A minibinder for a pyridoxamine 5'-phosphate oxidase family protein

The surface our binder covers is a patch of strands rich in valine and proline, bordered by loops, a tyrosine-bearing helix end and several charged side chains. It belongs to a pyridoxamine 5'-phosphate oxidase family protein from Actinomadura. The binder has 93 residues and meets it mainly through helices 1 and 3.

Here is the target: MTNIVKLTKRAETFVSDAQVGVLTTLRPDGTPHSVPVCFTYDSGAGLVRVLTRAASRKARNVIASPGGRATICQVTGPKFLSMEGTAEVSGERARVEEGARWYAKRYAYAPPSPPDRVVIEIAVDRVLDGIS

And here is the starting binder: SEAEALEKLLAKQIKALKNILAEYIENAKSEDMKEVRKYSKVASKKVAKYEKKVKKELGKAGSDEEEKVKIAKKGFKVFNKYMDKLWEFEQQF

Predicted starting complex, target first:
Amino acid sequence: MTNIVKLTKRAETFVSDAQVGVLTTLRPDGTPHSVPVCFTYDSGAGLVRVLTRAASRKARNVIASPGGRATICQVTGPKFLSMEGTAEVSGERARVEEGARWYAKRYAYAPPSPPDRVVIEIAVDRVLDGIS
Amino acid sequence: SEAEALEKLLAKQIKALKNILAEYIENAKSEDMKEVRKYSKVASKKVAKYEKKVKKELGKAGSDEEEKVKIAKKGFKVFNKYMDKLWEFEQQF
Repeated sequence: MTNIVKLTKRAETFVSDAQVGVLTTLRPDGTPHSVPVCFTYDSGAGLVRVLTRAASRKARNVIASPGGRATICQVTGPKFLSMEGTAEVSGERARVEEGARWYAKRYAYAPPSPPDRVVIEIAVDRVLDGIS
Repeated sequence: SEAEALEKLLAKQIKALKNILAEYIENAKSEDMKEVRKYSKVASKKVAKYEKKVKKELGKAGSDEEEKVKIAKKGFKVFNKYMDKLWEFEQQF
């Protein structure tokens, strides 16, 4: 199944408020690493973005597993939205800057620009919607 | 107006900051996150106090657009200070 999933209006509203989500990536030994992160969702591109440093565990997990999967799950009380897909890390200036623009839009905050800043991109192809 | 737009931005910033801090307080309970959870508890109290202060100052400014702009811009600096620290913590994961 490779269809880009469209979020319902309720899901778009749920994810539009600034909050952290739990990002799950897999370590090289296959065990899960789950941590809270700021993230953004670009509905036009079907991308979840997480801006981070290349040395972070989450970035290293994705780099070590080309074509691997990751999830982001936002929970508020009993409601949740889980988005899953193929994860990639990019240090390319244009992609990192686009991630920074999306970040600034959601969090009203211009994130730091360290030299090793990278963006984790999840091409969302599976959604579990527990909002309704 | 410029003041109205900046006030809206500050309100969005404070809401985002409160949401992020609450998440760390409620859900970042592992030993690896002890430091950010402790920071978030202290920051949450300070942000709540600051939000109350800003609302009072904006009320006192009334229709003084220049004063409201100054209040909002000072708030952006306070917000950025907290967000910078939370960004640093997040990079440790």

Structures and outcomes alike are computed, not measured: we infer each replacement's effect from the score a structure prediction model gives the interface. Every mutant is made from the running best, initially the starting binder, and takes its place only if superior.

1. We begin in helix 3 with E90->D, which is far inferior by the score. The glutamate rests against target V37 and hydrogen-bonds to the backbone of target C38. The shorter aspartate instead engages target T52 and R53 and forms a salt bridge with target K58, while the whole binder shifts. Keeping the charge apparently cannot make up for lost reach.

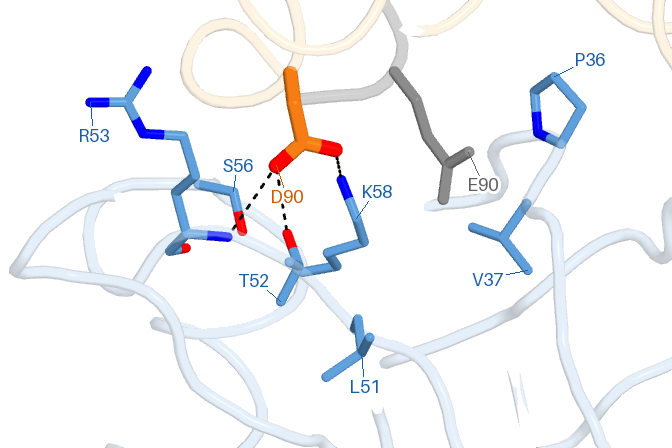
E90->D is shown near target V37, T52, R53 and K58, with the old side chain gray, the new one orange and target residues blue. In every panel, a dashed line is a polar contact in that particular model; some don't hold up in repeat predictions, and the text doesn't count them.

2. In helix 1, L9->E with K15->D gives an inferior score. Binder position 9 only grazes target A108 either way, but K15 loses its salt bridge to target D17. Putting an acid near an acid is a plausible cause, though we cannot separate the two replacements.

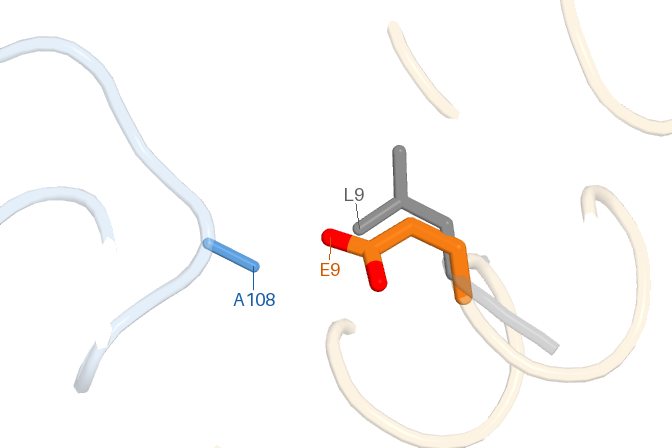
L9->E is shown beside target A108.

3. Q91->R, in helix 3, is inferior by the score. The glutamine hydrogen-bonds to target T52 and the backbone of target R53. Arginine still lies against R53, but gives up those bonds and brings like charges together, both of which probably count against it.

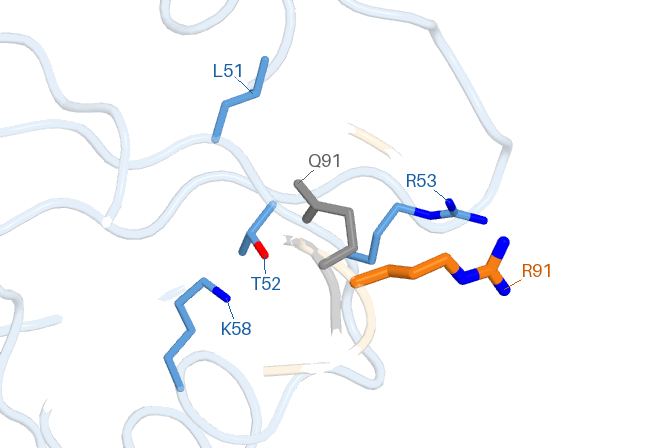
Q91->R is shown with target T52 and R53.

4. With E90->L, the mutant scores as inferior. Leucine touches target P36 and keeps the main-chain bond to target K58, but its hydrocarbon side chain cannot hydrogen-bond to target C38. Nonpolar contact seems a poor substitute here.

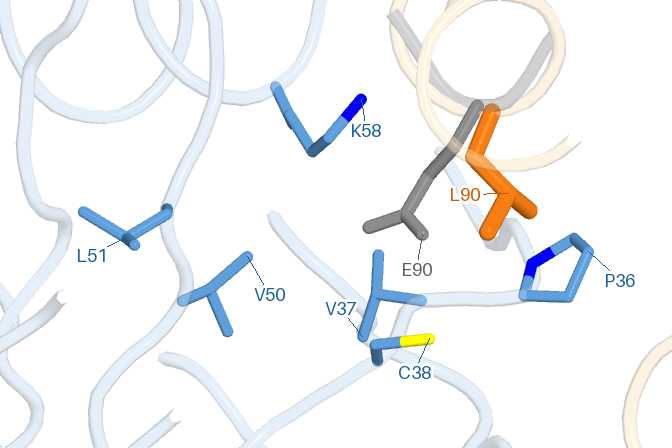
E90->L is shown among target P36, V37, C38 and K58.

5. Pairing K12->Y with A16->R in helix 1 makes the score far inferior. The hydrogen bond from binder position 12 moves from the backbone of target K105 to that of R106. The new arginine pairs with target D17, but binder K15 loses that partner, so the salt bridge may merely change hands. Either replacement could be responsible.

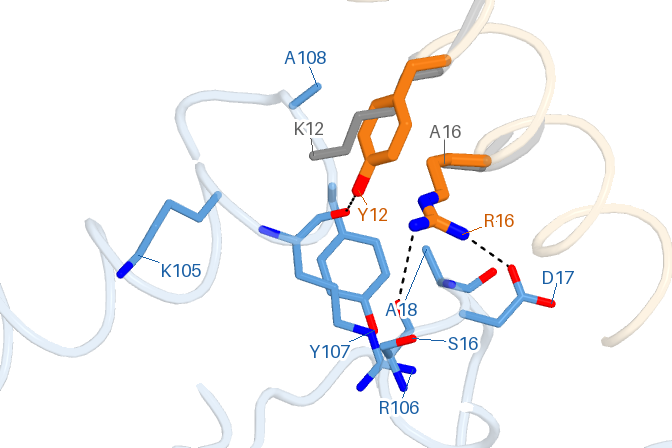
K12->Y and A16->R are shown with target D17, A18, K105, R106 and A108.

6. Now take E90->W: far inferior by the score. Tryptophan leans on target C38 without the glutamate's hydrogen bond to it or its contact with target V37. Some packing appears elsewhere, but bulk does not seem to replace that polar fit.

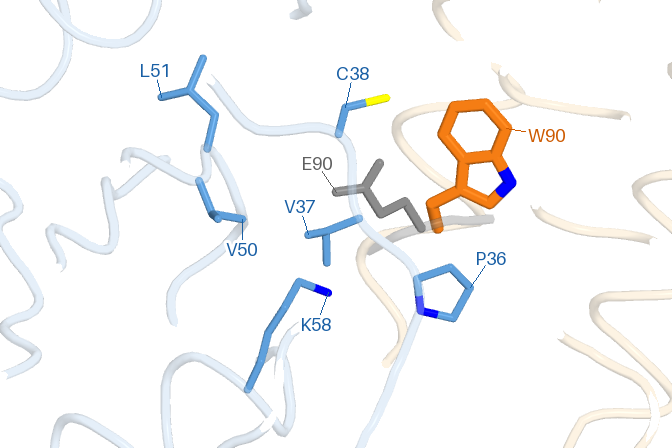
E90->W is shown near target V37, C38 and K58.

7. W87->V, in helix 3, is inferior in score by a wide margin. The broad tryptophan ring spans target L51 and P112, whereas valine touches target Y109 and P112. Binder Q91 also loses its hydrogen bonds, suggesting that the ring helps seat this end of the helix.

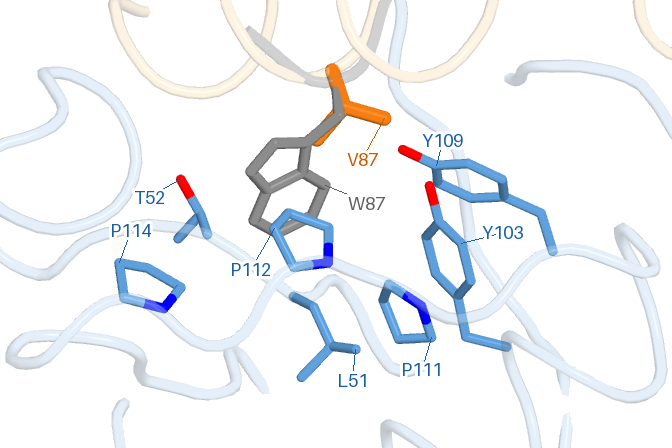
W87->V is shown with target L51, Y109 and P112.

8. Combining N19->H in helix 1 with Q91->D yields a far inferior score. Histidine trades a hydrogen bond to the backbone of target A18 for contact with target V20. Aspartate gains a salt bridge to target R117 but drops the bonds to target T52 and R53. Either loss could matter.

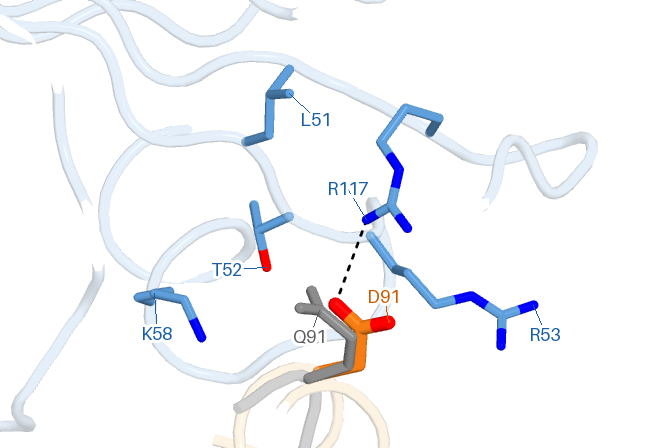
Q91->D is shown with target T52, R53 and R117.

9. The score rates Q91->Y far inferior. Tyrosine stays against target R53 without the glutamine's hydrogen bonds. Basic, acidic and aromatic side chains have all lost them, which suggests that the amide's geometry is what suits this spot.

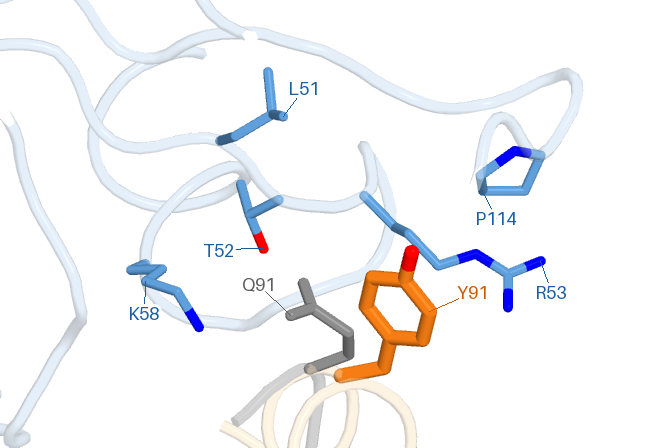
Q91->Y is shown beside target T52 and R53.

10. F79->Q, in helix 3, is superior by the score and enters the running best. The phenylalanine lies against target A108 and Y109, while glutamine has no lasting target contact. Elsewhere, binder A16 meets target Y107 and binder F93 meets target P36. The binder may settle differently, but the local contacts do not explain the gain.

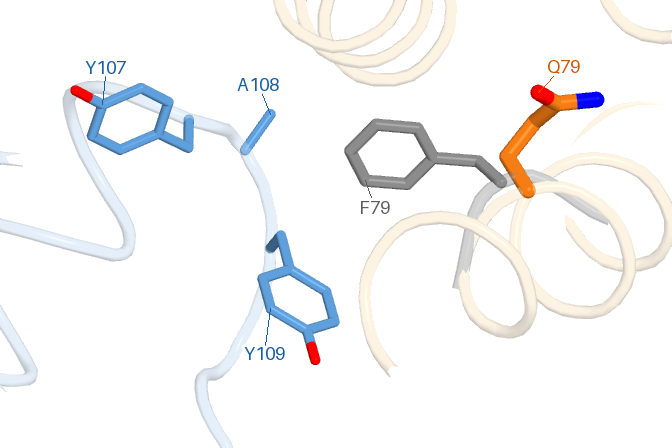
F79->Q is shown with target Y107, A108 and Y109.

11. Next come Q13->D in helix 1 and F76->G in helix 3, together far inferior by the score. Aspartate loses the glutamine's hydrogen bond to the backbone of target A108, and binder K12 and K15 lose contacts too. F76 hardly reaches the target, but glycine could destabilize its helix, so both replacements are suspects.

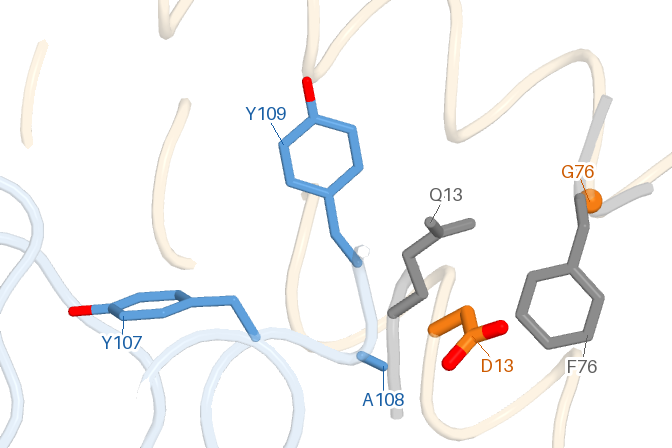
Q13->D and F76->G are shown near target Y107, A108 and Y109.

12. The helix 3 mutant carrying M83->V and W87->Y scores as far inferior. In the running best, M83 touches target Y109, and W87 sits among target R53, Y103, P112 and P114. The mutant cannot be placed reliably, so we have no new contacts to read. Shrinking both side chains may remove too much packing.

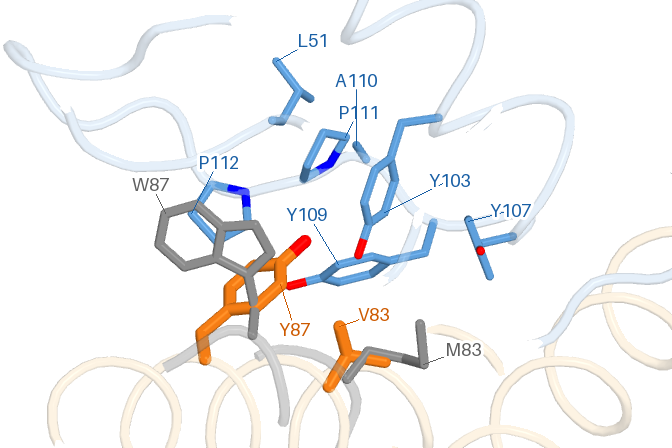
M83->V and W87->Y are laid onto the earlier design's pose, near target Y103, Y109 and P112.

13. For N19->F with V69->A, the score is inferior. Phenylalanine lies against target Q19 and V20 but cannot make the asparagine's bond to the backbone of target A18. Binder position 69, in helix 3, has no persistent target contact either way, so any effect there probably runs through the binder's fold.

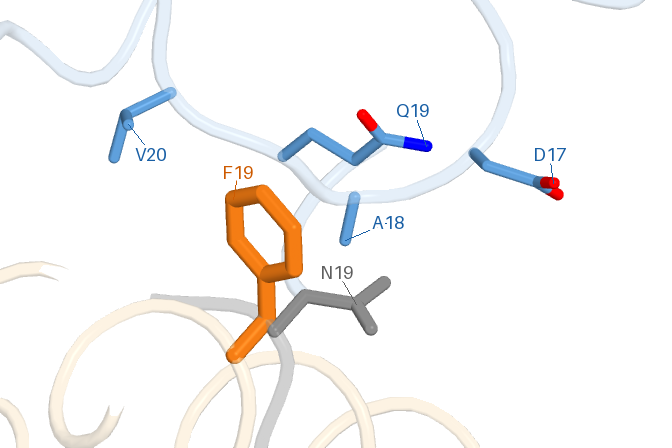
N19->F is shown with target A18, Q19 and V20.

14. We try W87->V with F79->Q now present, and it is far inferior by the score. Valine reaches target Y109 and P112, leaving the ring's contacts with target R53, Y103 and P114 unmade. Binder Q91 again loses its bond to target T52, which supports a need for the large ring.

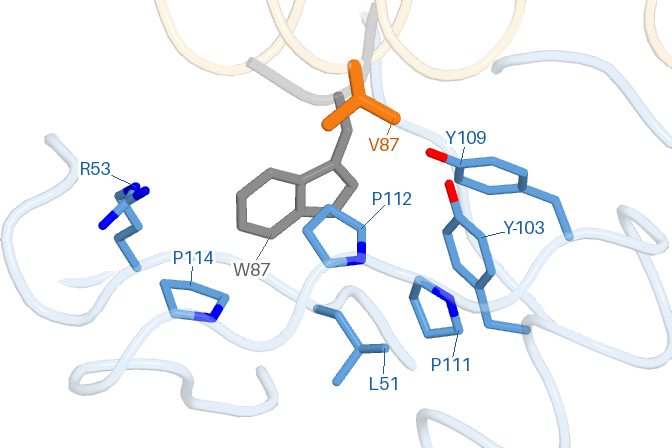
W87->V is shown among target R53, Y103, Y109, P112 and P114.

15. M83->F and Q92->E, both in helix 3, give a superior score and are carried forward. Where methionine touches target Y109, phenylalanine reaches target Y107 as well. Binder position 92 holds no target contact before or after. Aromatic packing is the natural explanation, but neither replacement is tested alone.

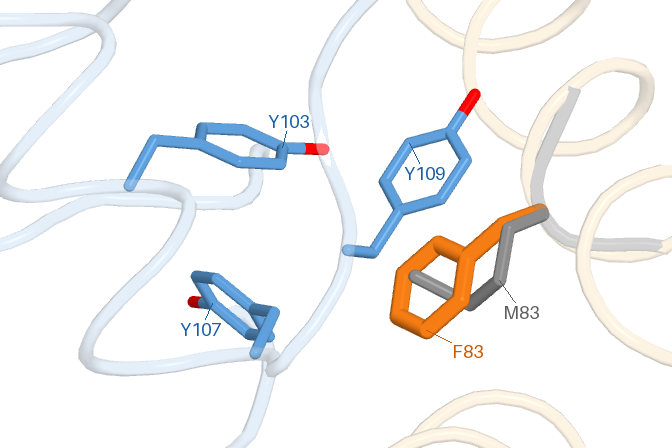
M83->F is shown with target Y103, Y107 and Y109.

16. E90->I comes out far inferior by the score. Isoleucine touches target V35 and keeps the main-chain bond to target K58, but lacks the glutamate's contacts with target V37 and C38. Binder Q91 and F93 also lose hydrogen bonds, so the disturbance appears to spread along the binder's end.

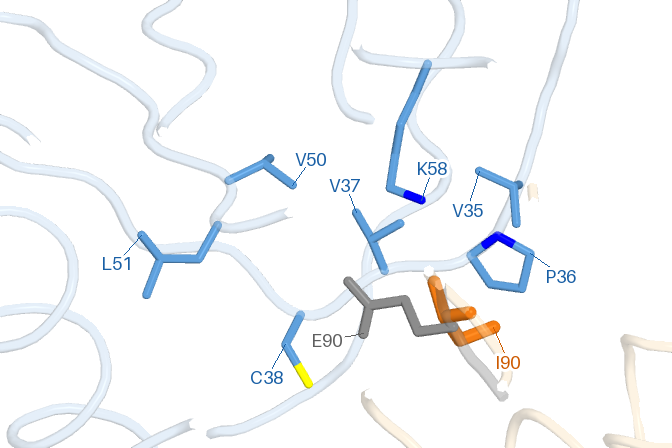
E90->I is shown near target V35, V37, C38 and K58.

17. In helix 1, E23->W proves superior by the score and joins the running best. Glutamate touches only target V20. Tryptophan spreads over target Q19, V20, V22 and P36 and hydrogen-bonds to the backbone of target V75. A broad ring with a hydrogen-bond donor seems well matched to this largely nonpolar patch.

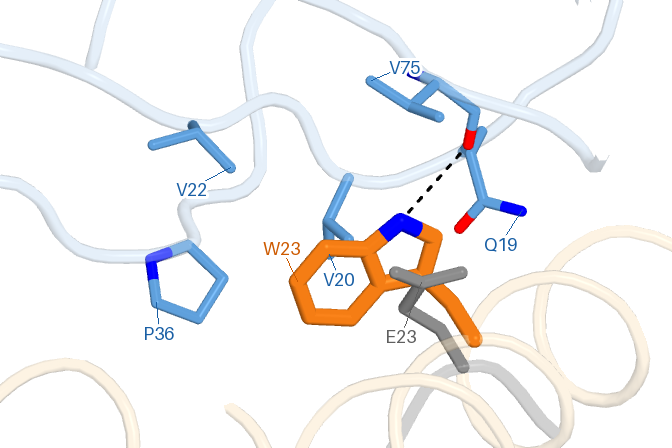
E23->W is shown with target Q19, V20, V22, P36 and V75.

18. Next door, Y24->R leaves the score far inferior. Tyrosine rests on target P36, while arginine only brushes target V20 and P36. Aromatic rings often stack well on proline, and a flexible, charged chain is probably a poor stand-in.

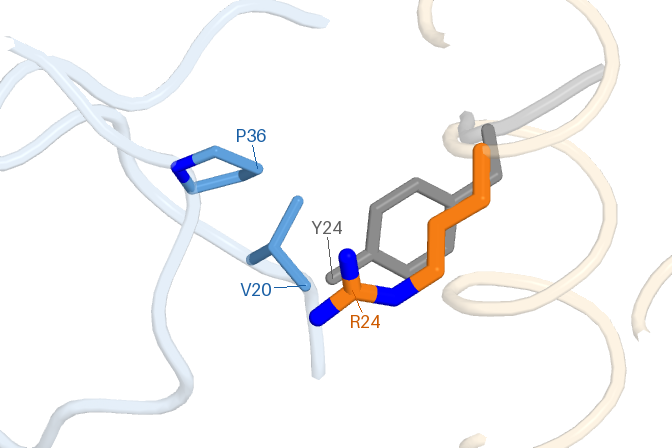
Y24->R is shown beside target V20 and P36.

19. Made in the current running best, E90->D is inferior by the score. Aspartate only skims target V37, C38 and K58, all of which glutamate engages, and binder W23 loses its bond to target V75. Once more, the side chain looks too short.

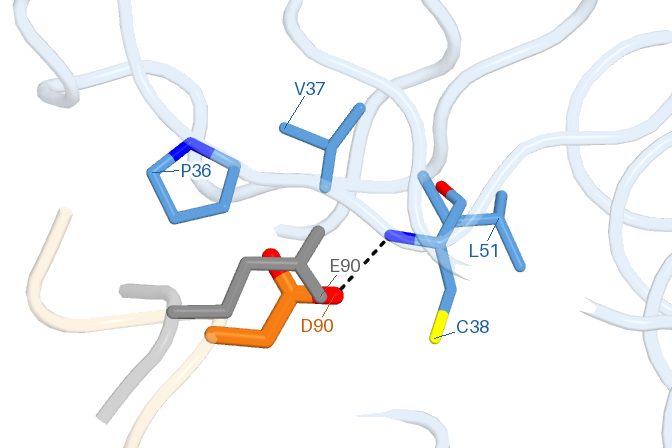
E90->D is shown with target P36, V37, C38 and L51.

The best design overall is mutant 17, which carries E23->W, F79->Q, M83->F and Q92->E. It is far superior to the start by the score, and its interface is predicted with confidence.

Here is its sequence: SEAEALEKLLAKQIKALKNILAWYIENAKSEDMKEVRKYSKVASKKVAKYEKKVKKELGKAGSDEEEKVKIAKKGFKVQNKYFDKLWEFEQEF

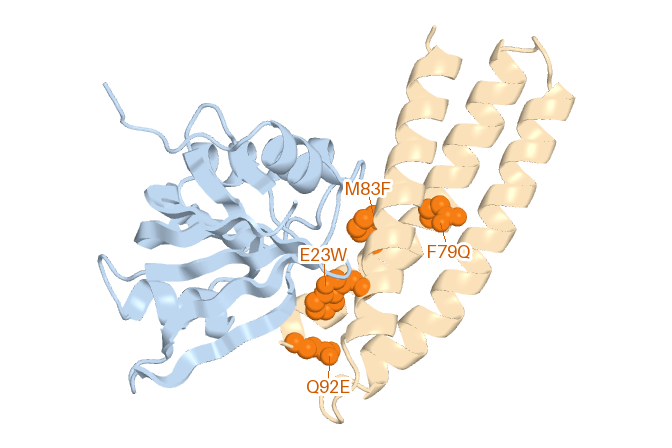
The final complex is shown with the target pale blue, the binder pale orange and the side chains that differ from the start as orange spheres.

So what does this target want? On binder helix 1, the predictions favor tryptophan at 23 and tyrosine at 24, covering the patch around target V20 and P36. They also favor keeping the binder's polar K12, Q13, K15 and N19, although that evidence comes entirely from paired replacements.

On helix 3, they favor tryptophan at 87 against target P112, glutamate at 90 reaching the backbone of target C38, and glutamine at 91 bonding to target T52. Phenylalanine at 83, between target Y107 and Y109, is favored in company with glutamate at 92. At binder position 79, glutamine is preferred to phenylalanine despite making less contact.

The predictions argue against shrinking binder W87, putting arginine in place of Y24, shortening E90 or making it nonpolar, and trading the hydrogen bonds of Q91 for charge or bulk. They favor large rings over the target's nonpolar patches, and polar side chains of matching length where its backbone offers a hydrogen bond.